# Reading a minibinder's interface with a PocR domain protein

The starting design is a 64-residue minibinder that lays its second and third helices against a PocR domain-containing protein from Eubacteriales, possibly represented here by a single domain.

Target sequence: MNVQSKKTSSGQSKILNYIDLETLKEILDAFMTTTNLVANIVDTEGRPLFSWNDIKKCSKFCKIIFQLQNGFRRCQGAYKRAGKQAAALGEPYIFRCPSGLIEWAAPIIIDGEHIGTIICGQVLMWEPEEFFWVELREMNNDITSDFQQLFEAAKPEFDTTEVFRAKFLKSDPLLSRVSGFGTEEKSKKA

Starting binder sequence: MKKKEEEISKDVEEYKKKLENNPVVQALKQVFVYSLEDDEDIEEVMDKFIDYLVEKLLKKKIKK

Folding the sequences together gives this model.
Amino acid sequence: MNVQSKKTSSGQSKILNYIDLETLKEILDAFMTTTNLVANIVDTEGRPLFSWNDIKKCSKFCKIIFQLQNGFRRCQGAYKRAGKQAAALGEPYIFRCPSGLIEWAAPIIIDGEHIGTIICGQVLMWEPEEFFWVELREMNNDITSDFQQLFEAAKPEFDTTEVFRAKFLKSDPLLSRVSGFGTEEKSKKA
Amino acid sequence: MKKKEEEISKDVEEYKKKLENNPVVQALKQVFVYSLEDDEDIEEVMDKFIDYLVEKLLKKKIKK
Repeated sequence: MNVQSKKTSSGQSKILNYIDLETLKEILDAFMTTTNLVANIVDTEGRPLFSWNDIKKCSKFCKIIFQLQNGFRRCQGAYKRAGKQAAALGEPYIFRCPSGLIEWAAPIIIDGEHIGTIICGQVLMWEPEEFFWVELREMNNDITSDFQQLFEAAKPEFDTTEVFRAKFLKSDPLLSRVSGFGTEEKSKKA
Repeated sequence: MKKKEEEISKDVEEYKKKLENNPVVQALKQVFVYSLEDDEDIEEVMDKFIDYLVEKLLKKKIKK
């Protein structure tokens, strides 16, 4: 596949008028190192500034999705819409990506203009069960018929994502009081 | 006290303030606010992130 501008911003990203590429990479790397969350910057069209393959925290599940022609386009559209919503709110927007993961879209605003969006997360809110695998198949049947490859990539990443999410949320002793991600958390508060 | 900050007047502290005004850093700080409830925890995670970032960028400037 030799489409010209599917991979990254075409080098005309407005954010580079304000912050050089190397500094942006260091900022994202520091965030990923200190939080263990994935992070990238997309432009207002949802095109990634850095190739997702070069984001070391990016899950194998998402990398498979990005390699599929319709998978990449579907994610880009979702990032564009989430970024627009986050910019309208002036705060991070939490959304479920088209492939089934939970992500944050944090707007980058410079001089009152929405320049780009930080996409981070790639997490699950709860432990996957058999119904989740059925749902995952339903959500991705329009981009692939090779569900075994996708499920095998997702098993350790969802376990890791679930553990990572649980570690991130549970390692903060006050997050156990938050009931904002759907159903109530099990009674961990003492 | 302001006088204690002047006594510690280092390139590190000024660089920290510049980075905290960086719009990408500001956007990432908002993610911490949405992910953590307690102000003490938000500040701790933020300080770790900023300290690590400052260290990486200053090392890159000095040692090459």

Binder helix 2 covers a largely hydrophobic surface formed by target helix residues I27 and F31 and strand residues W104, I108 and I118. Binder helix 3 follows the target's helical face from T34 to the acidic pair E26 and E22.

All structures and outcomes here are computed predictions, with no assay behind them. Each mutant is compared with the parent sequence, meaning the best design so far, and mutations always refer to the binder.

## The strand surface and the connecting loop

What does V31I+L57M, with one mutation in each contacting helix, do?

Result: The pair is predicted to be advantageous and becomes part of the parent sequence. Isoleucine keeps valine's contacts with target W104 and C120 and also reaches A106, while methionine only grazes target E26, which leucine rested against. The binder shifts, and its V24 leaves target I27. Fuller packing on the strands may explain the gain, though neither mutation is tested alone.

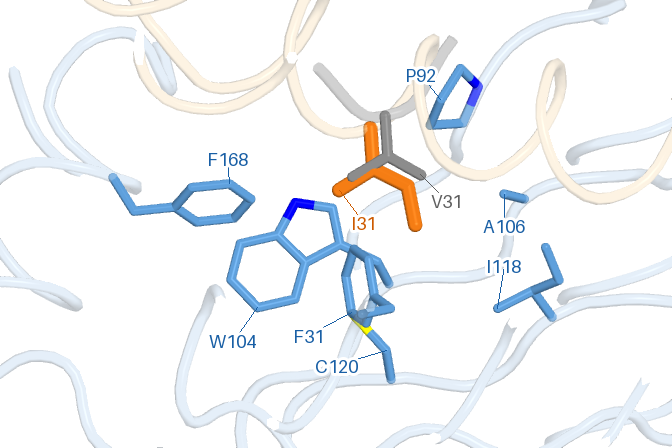
V31I is shown with the old side chain gray, the new one orange, and target residues including W104, A106 and C120 blue. Each close-up shows one of several predicted models, with close polar atoms joined by dashes; the text counts only contacts that most of the models share.

How does E37L+E44I, replacing acids in the loop and helix 3, fare?

Result: This mutant is expected to reduce affinity. Binder residue 37 moves from target K170 and S171 to R165 and F168, while residue 44 has no lasting contact in either form. In the shifted pose, binder Y34 gains a backbone hydrogen bond to target W104, but binder S35 loses the bond it makes to W104 in the parent sequence.

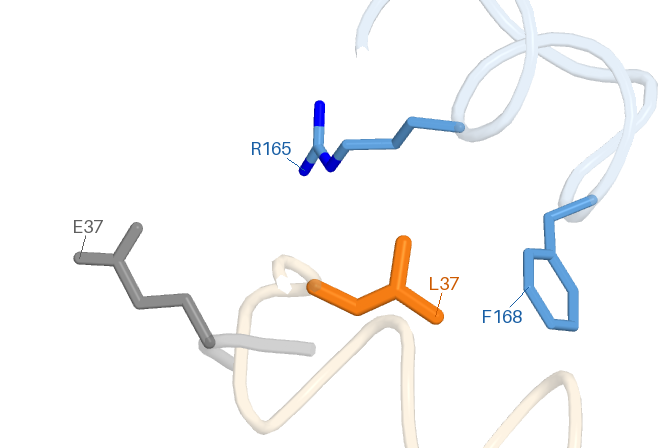
E37L appears beside target R165 and F168, with the old binder laid onto the new pose.

What follows from L36N+K60H, in the loop and late in helix 3?

Result: By the model, the mutant is less likely to bind. Asparagine gives up leucine's packing against target F168. Histidine, shorter than lysine and usually neutral, loses the salt bridges to target E22 and E26. Either loss could outweigh a new hydrogen bond from binder Q30 to the backbone of target G90.

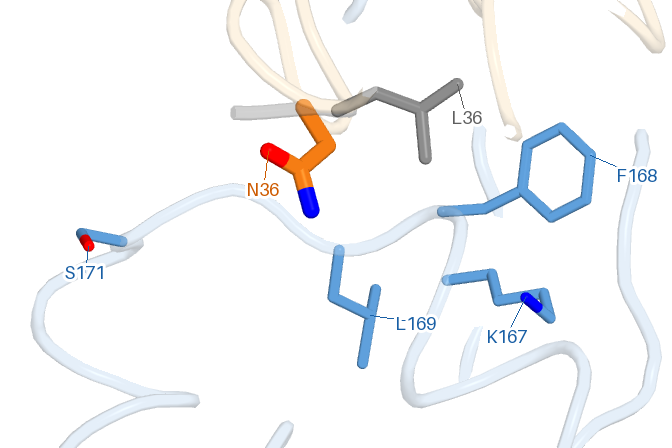
L36N is shown with target K167, F168, L169 and S171.

## Around target F31 and F168

How do the two aromatic rings of L28F+L36W affect the design?

Result: They are predicted to diminish binding. In helix 2, phenylalanine retains target F31 and I118 and adds target I27, L28 and I41. Tryptophan leaves target F168 for T35 and L37. The binder moves, separating its P23 from target I19 and breaking its salt bridge to target E22, so extra local packing may come at a cost elsewhere.

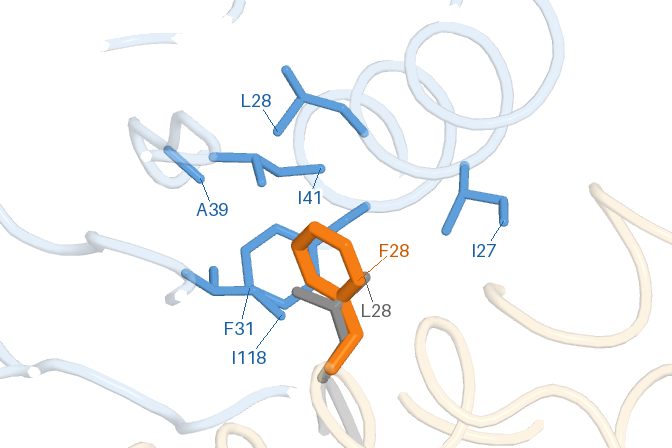
L28F sits among target I27, L28, F31, I41 and I118.

What is the effect of E37W+Y52F, in the loop and helix 3?

Result: The combination is predicted to be severely damaging. Tryptophan finds no stable partner where glutamate touched target K170 and S171, and the bond from binder S35 to target W104 disappears. Phenylalanine preserves tyrosine's contacts with target A30, T33 and T34, making the loop mutation the likelier cause.

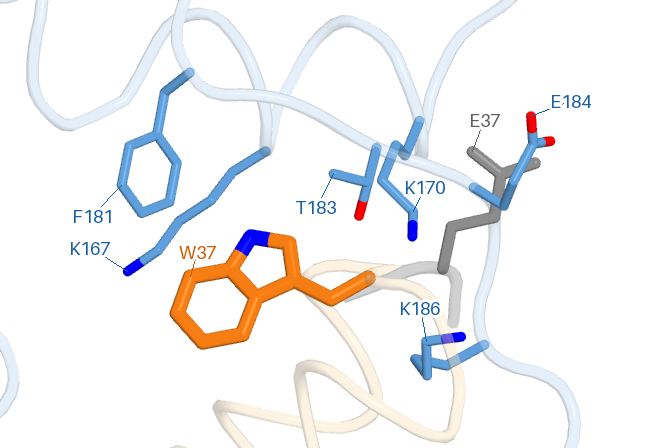
E37W is drawn with target K167, K170 and F181, with the old binder laid onto the new pose.

What happens with A27L+F32L, which enlarges one helix 2 side chain and shrinks another?

Result: The exchange is predicted to be tolerated, and the parent sequence stays. Binder L27 settles against target A106, P107, I108 and I118, which alanine only skimmed. Binder L32 keeps target F31 but loses the ring's contacts with T35 and F168. The gains and losses may cancel.

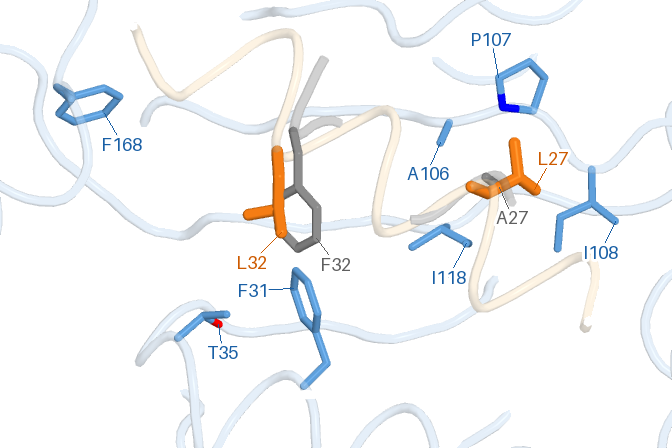
A27L and F32L are shown with target F31, T35, A106, I108 and F168.

How does L36I+L53V, placing beta-branched residues in the loop and helix 3, compare?

Result: A large drop in affinity is expected. Isoleucine loses target F168 and merely brushes K167, while the shorter valine keeps target I27 and A30 but not E26. The pose changes, and binder S35 no longer bonds to target W104. Like asparagine and tryptophan, isoleucine at position 36 fails to keep leucine's contact, suggesting that shape matters there.

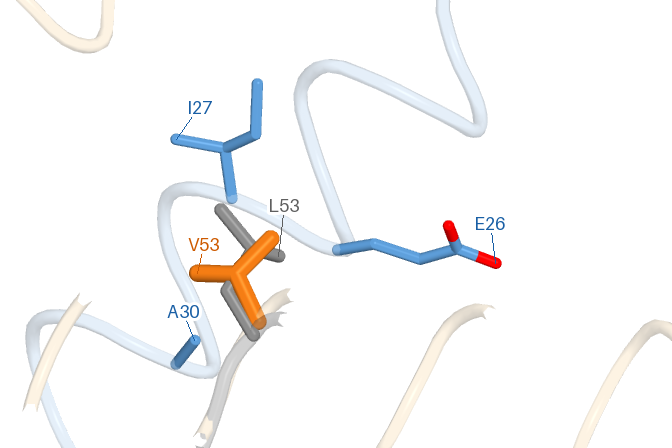
L53V faces target E26, I27 and A30.

What comes of N22D+F49G, just before helix 2 and within helix 3?

Result: The model makes this mutant far less likely to bind. Binder residue 22 stays at the fringe of target I19 and I27. Glycine removes the ring that lay against target A30 and F31, probably leaving a gap and loosening the helix. The binder shifts, and its P23 and V24 lose target I19.

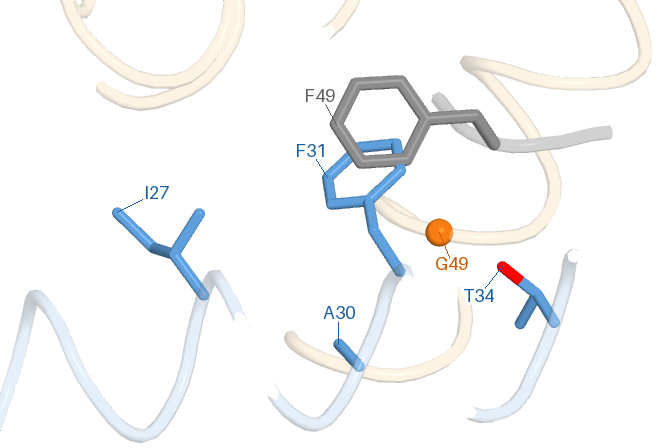
F49G is shown with target I27, A30, F31 and T34.

## The two ends of helix 2

What does Q30K+S35L, in the later part of helix 2, do?

Result: It is predicted to be damaging. Lysine keeps glutamine's contact with target P92 and adds a hydrogen bond to the backbone of target G90. Leucine packs against target L37, W104 and F168, but serine's hydrogen bond to W104 and backbone bond to S171 are gone. Those polar links may be worth more than the added hydrophobic contact.

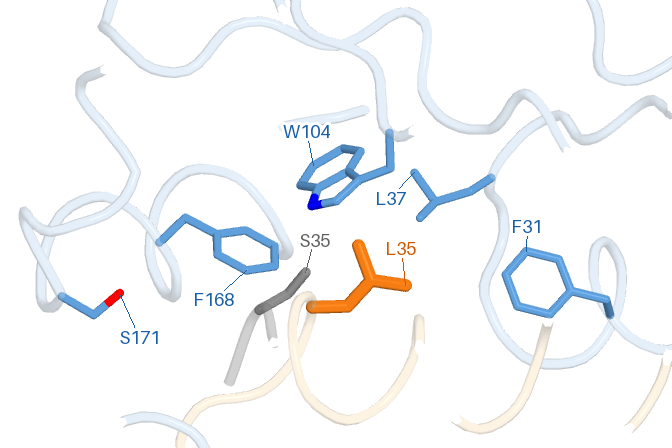
S35L lies among target L37, W104, F168 and S171.

How does V25N+M57E, adding a polar residue to each contacting helix, turn out?

Result: Binding is predicted to diminish sharply. Asparagine touches target I27 as valine did, but sets an amide against a hydrocarbon side chain. Glutamate replaces methionine's faint contact with a negative charge close to target E26, inviting repulsion. Both could contribute, and the displaced binder also loses packing on target I19 and the bond to target W104.

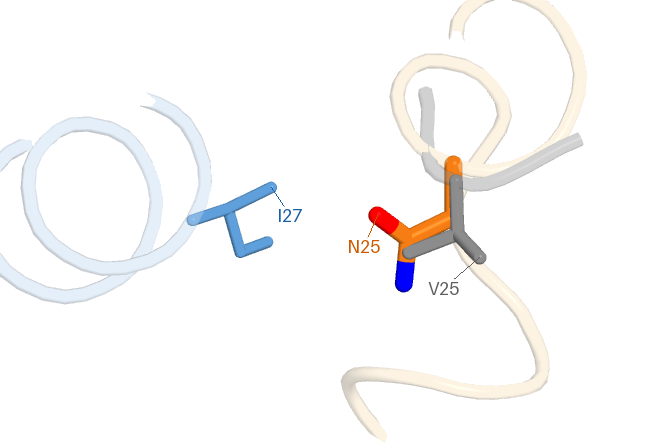
V25N is shown beside target I27.

What about N22A+D38E, in the loops flanking helix 2?

Result: Reduced affinity is expected. Locally both look useful: alanine meets target I19 more closely than asparagine did, and glutamate forms a salt bridge to target K170 that aspartate lacked. However, binder P23 and V24 lose target I19, and binder S35 loses its bond to target W104, which may outweigh those gains.

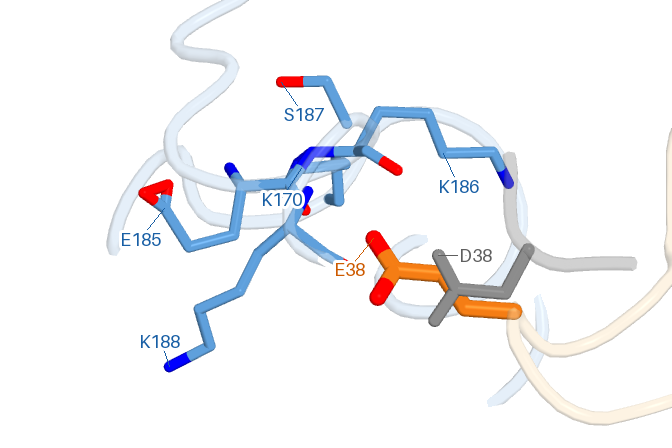
D38E appears with target K170, E185 and K186.

What is the outcome of V24I+I31K, both in helix 2?

Result: This mutant is much less likely to bind, by the model. Binder residue 24 keeps target L24, I41 and I108 but loses I19 as the pose shifts. Lysine abandons isoleucine's packing against target W104, A106 and C120, only grazing P92 and W104. The cost of burying a charge on this nonpolar surface is a plausible cause.

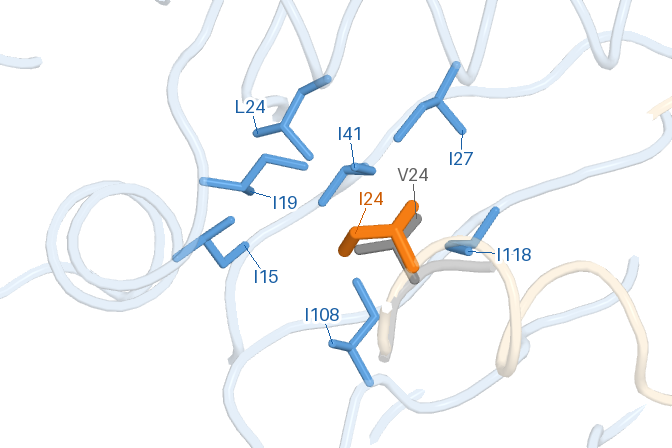
V24I is surrounded by target I19, L24, I41 and I108.

## The acidic patch and the hydrophobic face

How does L28I+K60R, a conservative mutation in each contacting helix, perform?

Result: It is expected to enhance affinity, and both mutations join the parent sequence. Isoleucine retains leucine's contacts with target F31 and I118. Arginine preserves the salt bridges to target E22 and E26 and also packs against both, as its broad charged group allows. Binder V24 regains target I27, binder A27 meets target I118, and binder Q30 bonds to the backbone of target G90. The credit cannot be divided between the mutations.

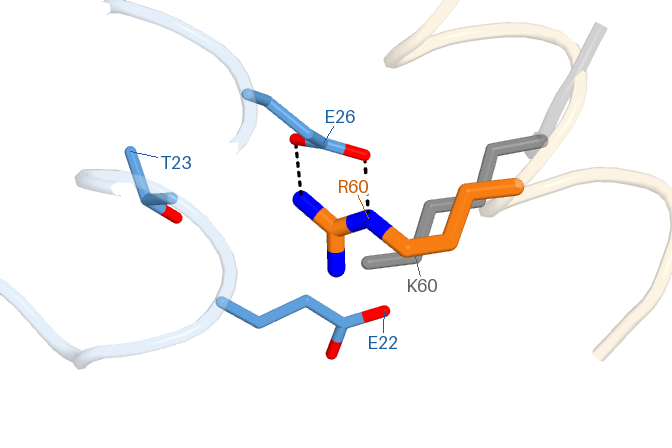
K60R is shown with target E22, T23 and E26.

What does A27P+Y34V, within helix 2, bring?

Result: The pair is predicted to be highly damaging. In the parent sequence, binder A27 touches target I118 and binder Y34 rests on target P92 and I94. The mutant cannot be placed reliably, so its contacts offer no explanation. Proline may disrupt the helix, and valine lacks tyrosine's reach.

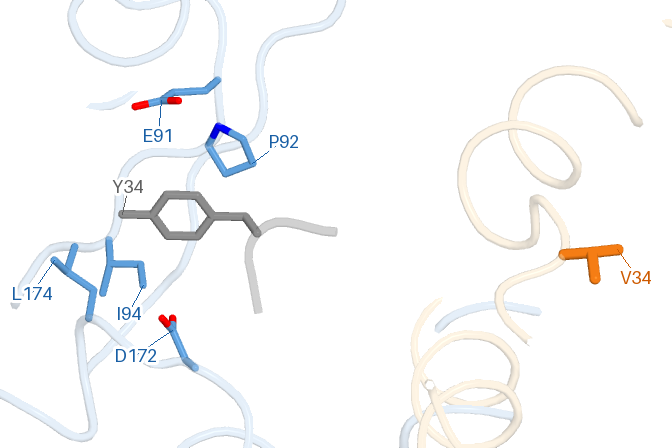
Y34V is drawn near target E91, P92 and I94, with the mutant laid onto the earlier design's pose.

Where does I28F+K56L, in helices 2 and 3, leave the design?

Result: Predicted binding is about unchanged, so the parent sequence is kept. Phenylalanine adds target I27, L28 and A39 to F31 and I118, and leucine leans on target E26, which lysine scarcely reached. Contacts with target I41, G90 and T34 are lost elsewhere. Position 28 can apparently hold a ring, hinting that L36W hurt the earlier aromatic pair, although the backgrounds differ.

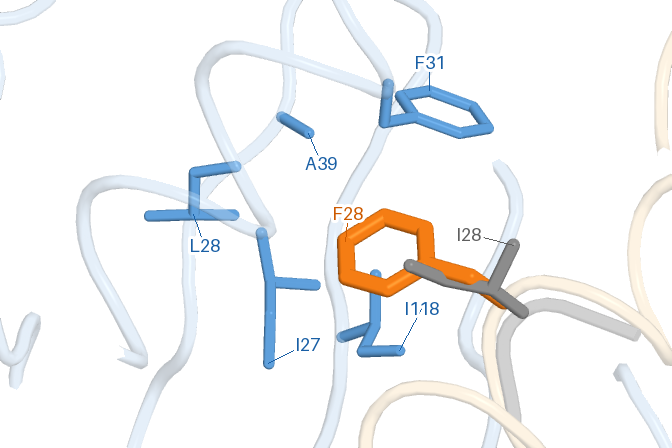
I28F sits among target I27, L28, F31, A39 and I118.

How do the neighboring helix 3 mutations Y52L+L53M fare?

Result: They are predicted to be tolerated, without a gain to carry forward. Leucine keeps target A30 and T33 but loses T34, while methionine preserves the contacts with target E26, I27 and A30. Although the pose shifts, these sizeable nonpolar side chains seem to cover the target helix adequately.

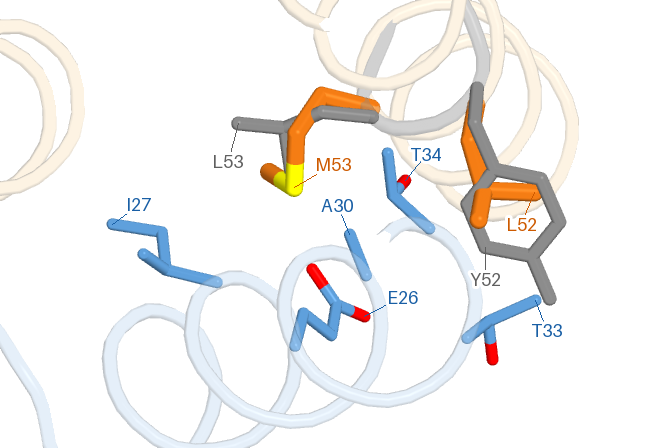
Y52L and L53M face target E26, I27, A30, T33 and T34.

What follows from L53Y+R60A, also in helix 3?

Result: Little change in affinity is expected, and the parent sequence stands. Tyrosine keeps target E26 and I27 but loses A30, and alanine gives up arginine's packing and salt bridges at target E22 and E26. Binder K56 now forms a salt bridge to target E26, and binder L19 and F49 reach target I27, which may compensate.

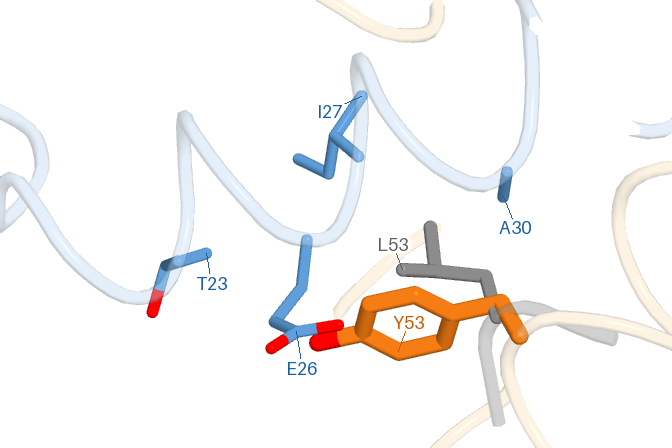
L53Y is shown with target T23, E26, I27 and A30.

What does A27Y+F49L, adding a ring to helix 2 and removing one from helix 3, do?

Result: It is predicted to diminish binding. Tyrosine trades alanine's contact with target I118 for P107, I108 and I109, including a hydrogen bond to the I109 backbone. Leucine keeps target A30 but loses F31. The binder shifts, gaining contacts near target Y18 while its V24 loses target L24 and I27. Either mutation could be responsible.

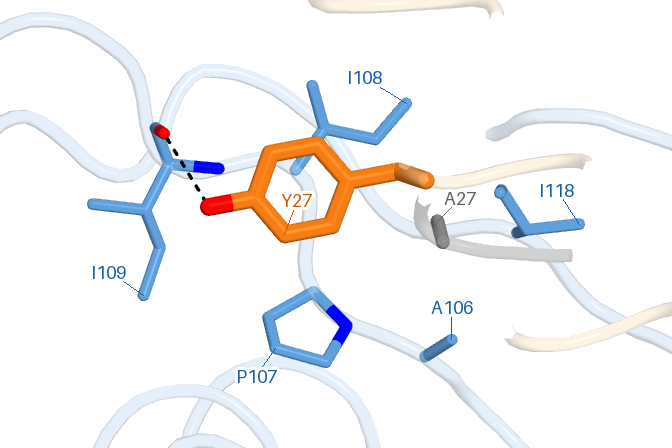
A27Y appears with target P107, I108, I109 and I118.

## The whole interface

The best design carries L28I+V31I+L57M+K60R. By the model, it is far more likely to bind than the starting design, and its interface is predicted with confidence.

Final binder sequence: MKKKEEEISKDVEEYKKKLENNPVVQAIKQIFVYSLEDDEDIEEVMDKFIDYLVEKMLKRKIKK

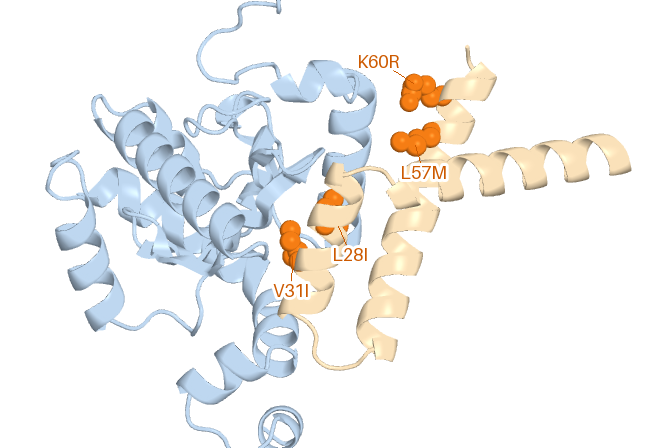
The final complex shows the target in pale blue and the binder in pale orange, with side chains that differ from the start as orange spheres.

The predictions favor a hydrophobic face on binder helix 2. Binder P23, V24 and V25 cover the region around target I19 and I27, binder I28 and F32 meet target F31, and binder I31 lies on the strands. Binder Y34 rests on target P92 and I94, and the small polar S35 hydrogen-bonds to target W104. Every mutant that loses this bond, or the packing of binder P23 on target I19, has poorer predicted binding.

On helix 3, the predictions favor phenylalanine at 49 against target F31, and substantial nonpolar or aromatic side chains at 52 and 53. They also favor a positive charge near target E22 and E26, supplied by binder R60, though binder K56 may partly stand in.

Because the mutations come in pairs, advice on single positions remains an inference. The predictions favor keeping binder L36 and E37 in the loop, and avoiding asparagine at 25, proline at 27, a charge at 31, smaller side chains at 49 and an acid at 57. Added bulk appears acceptable only where most of the existing interface stays in place.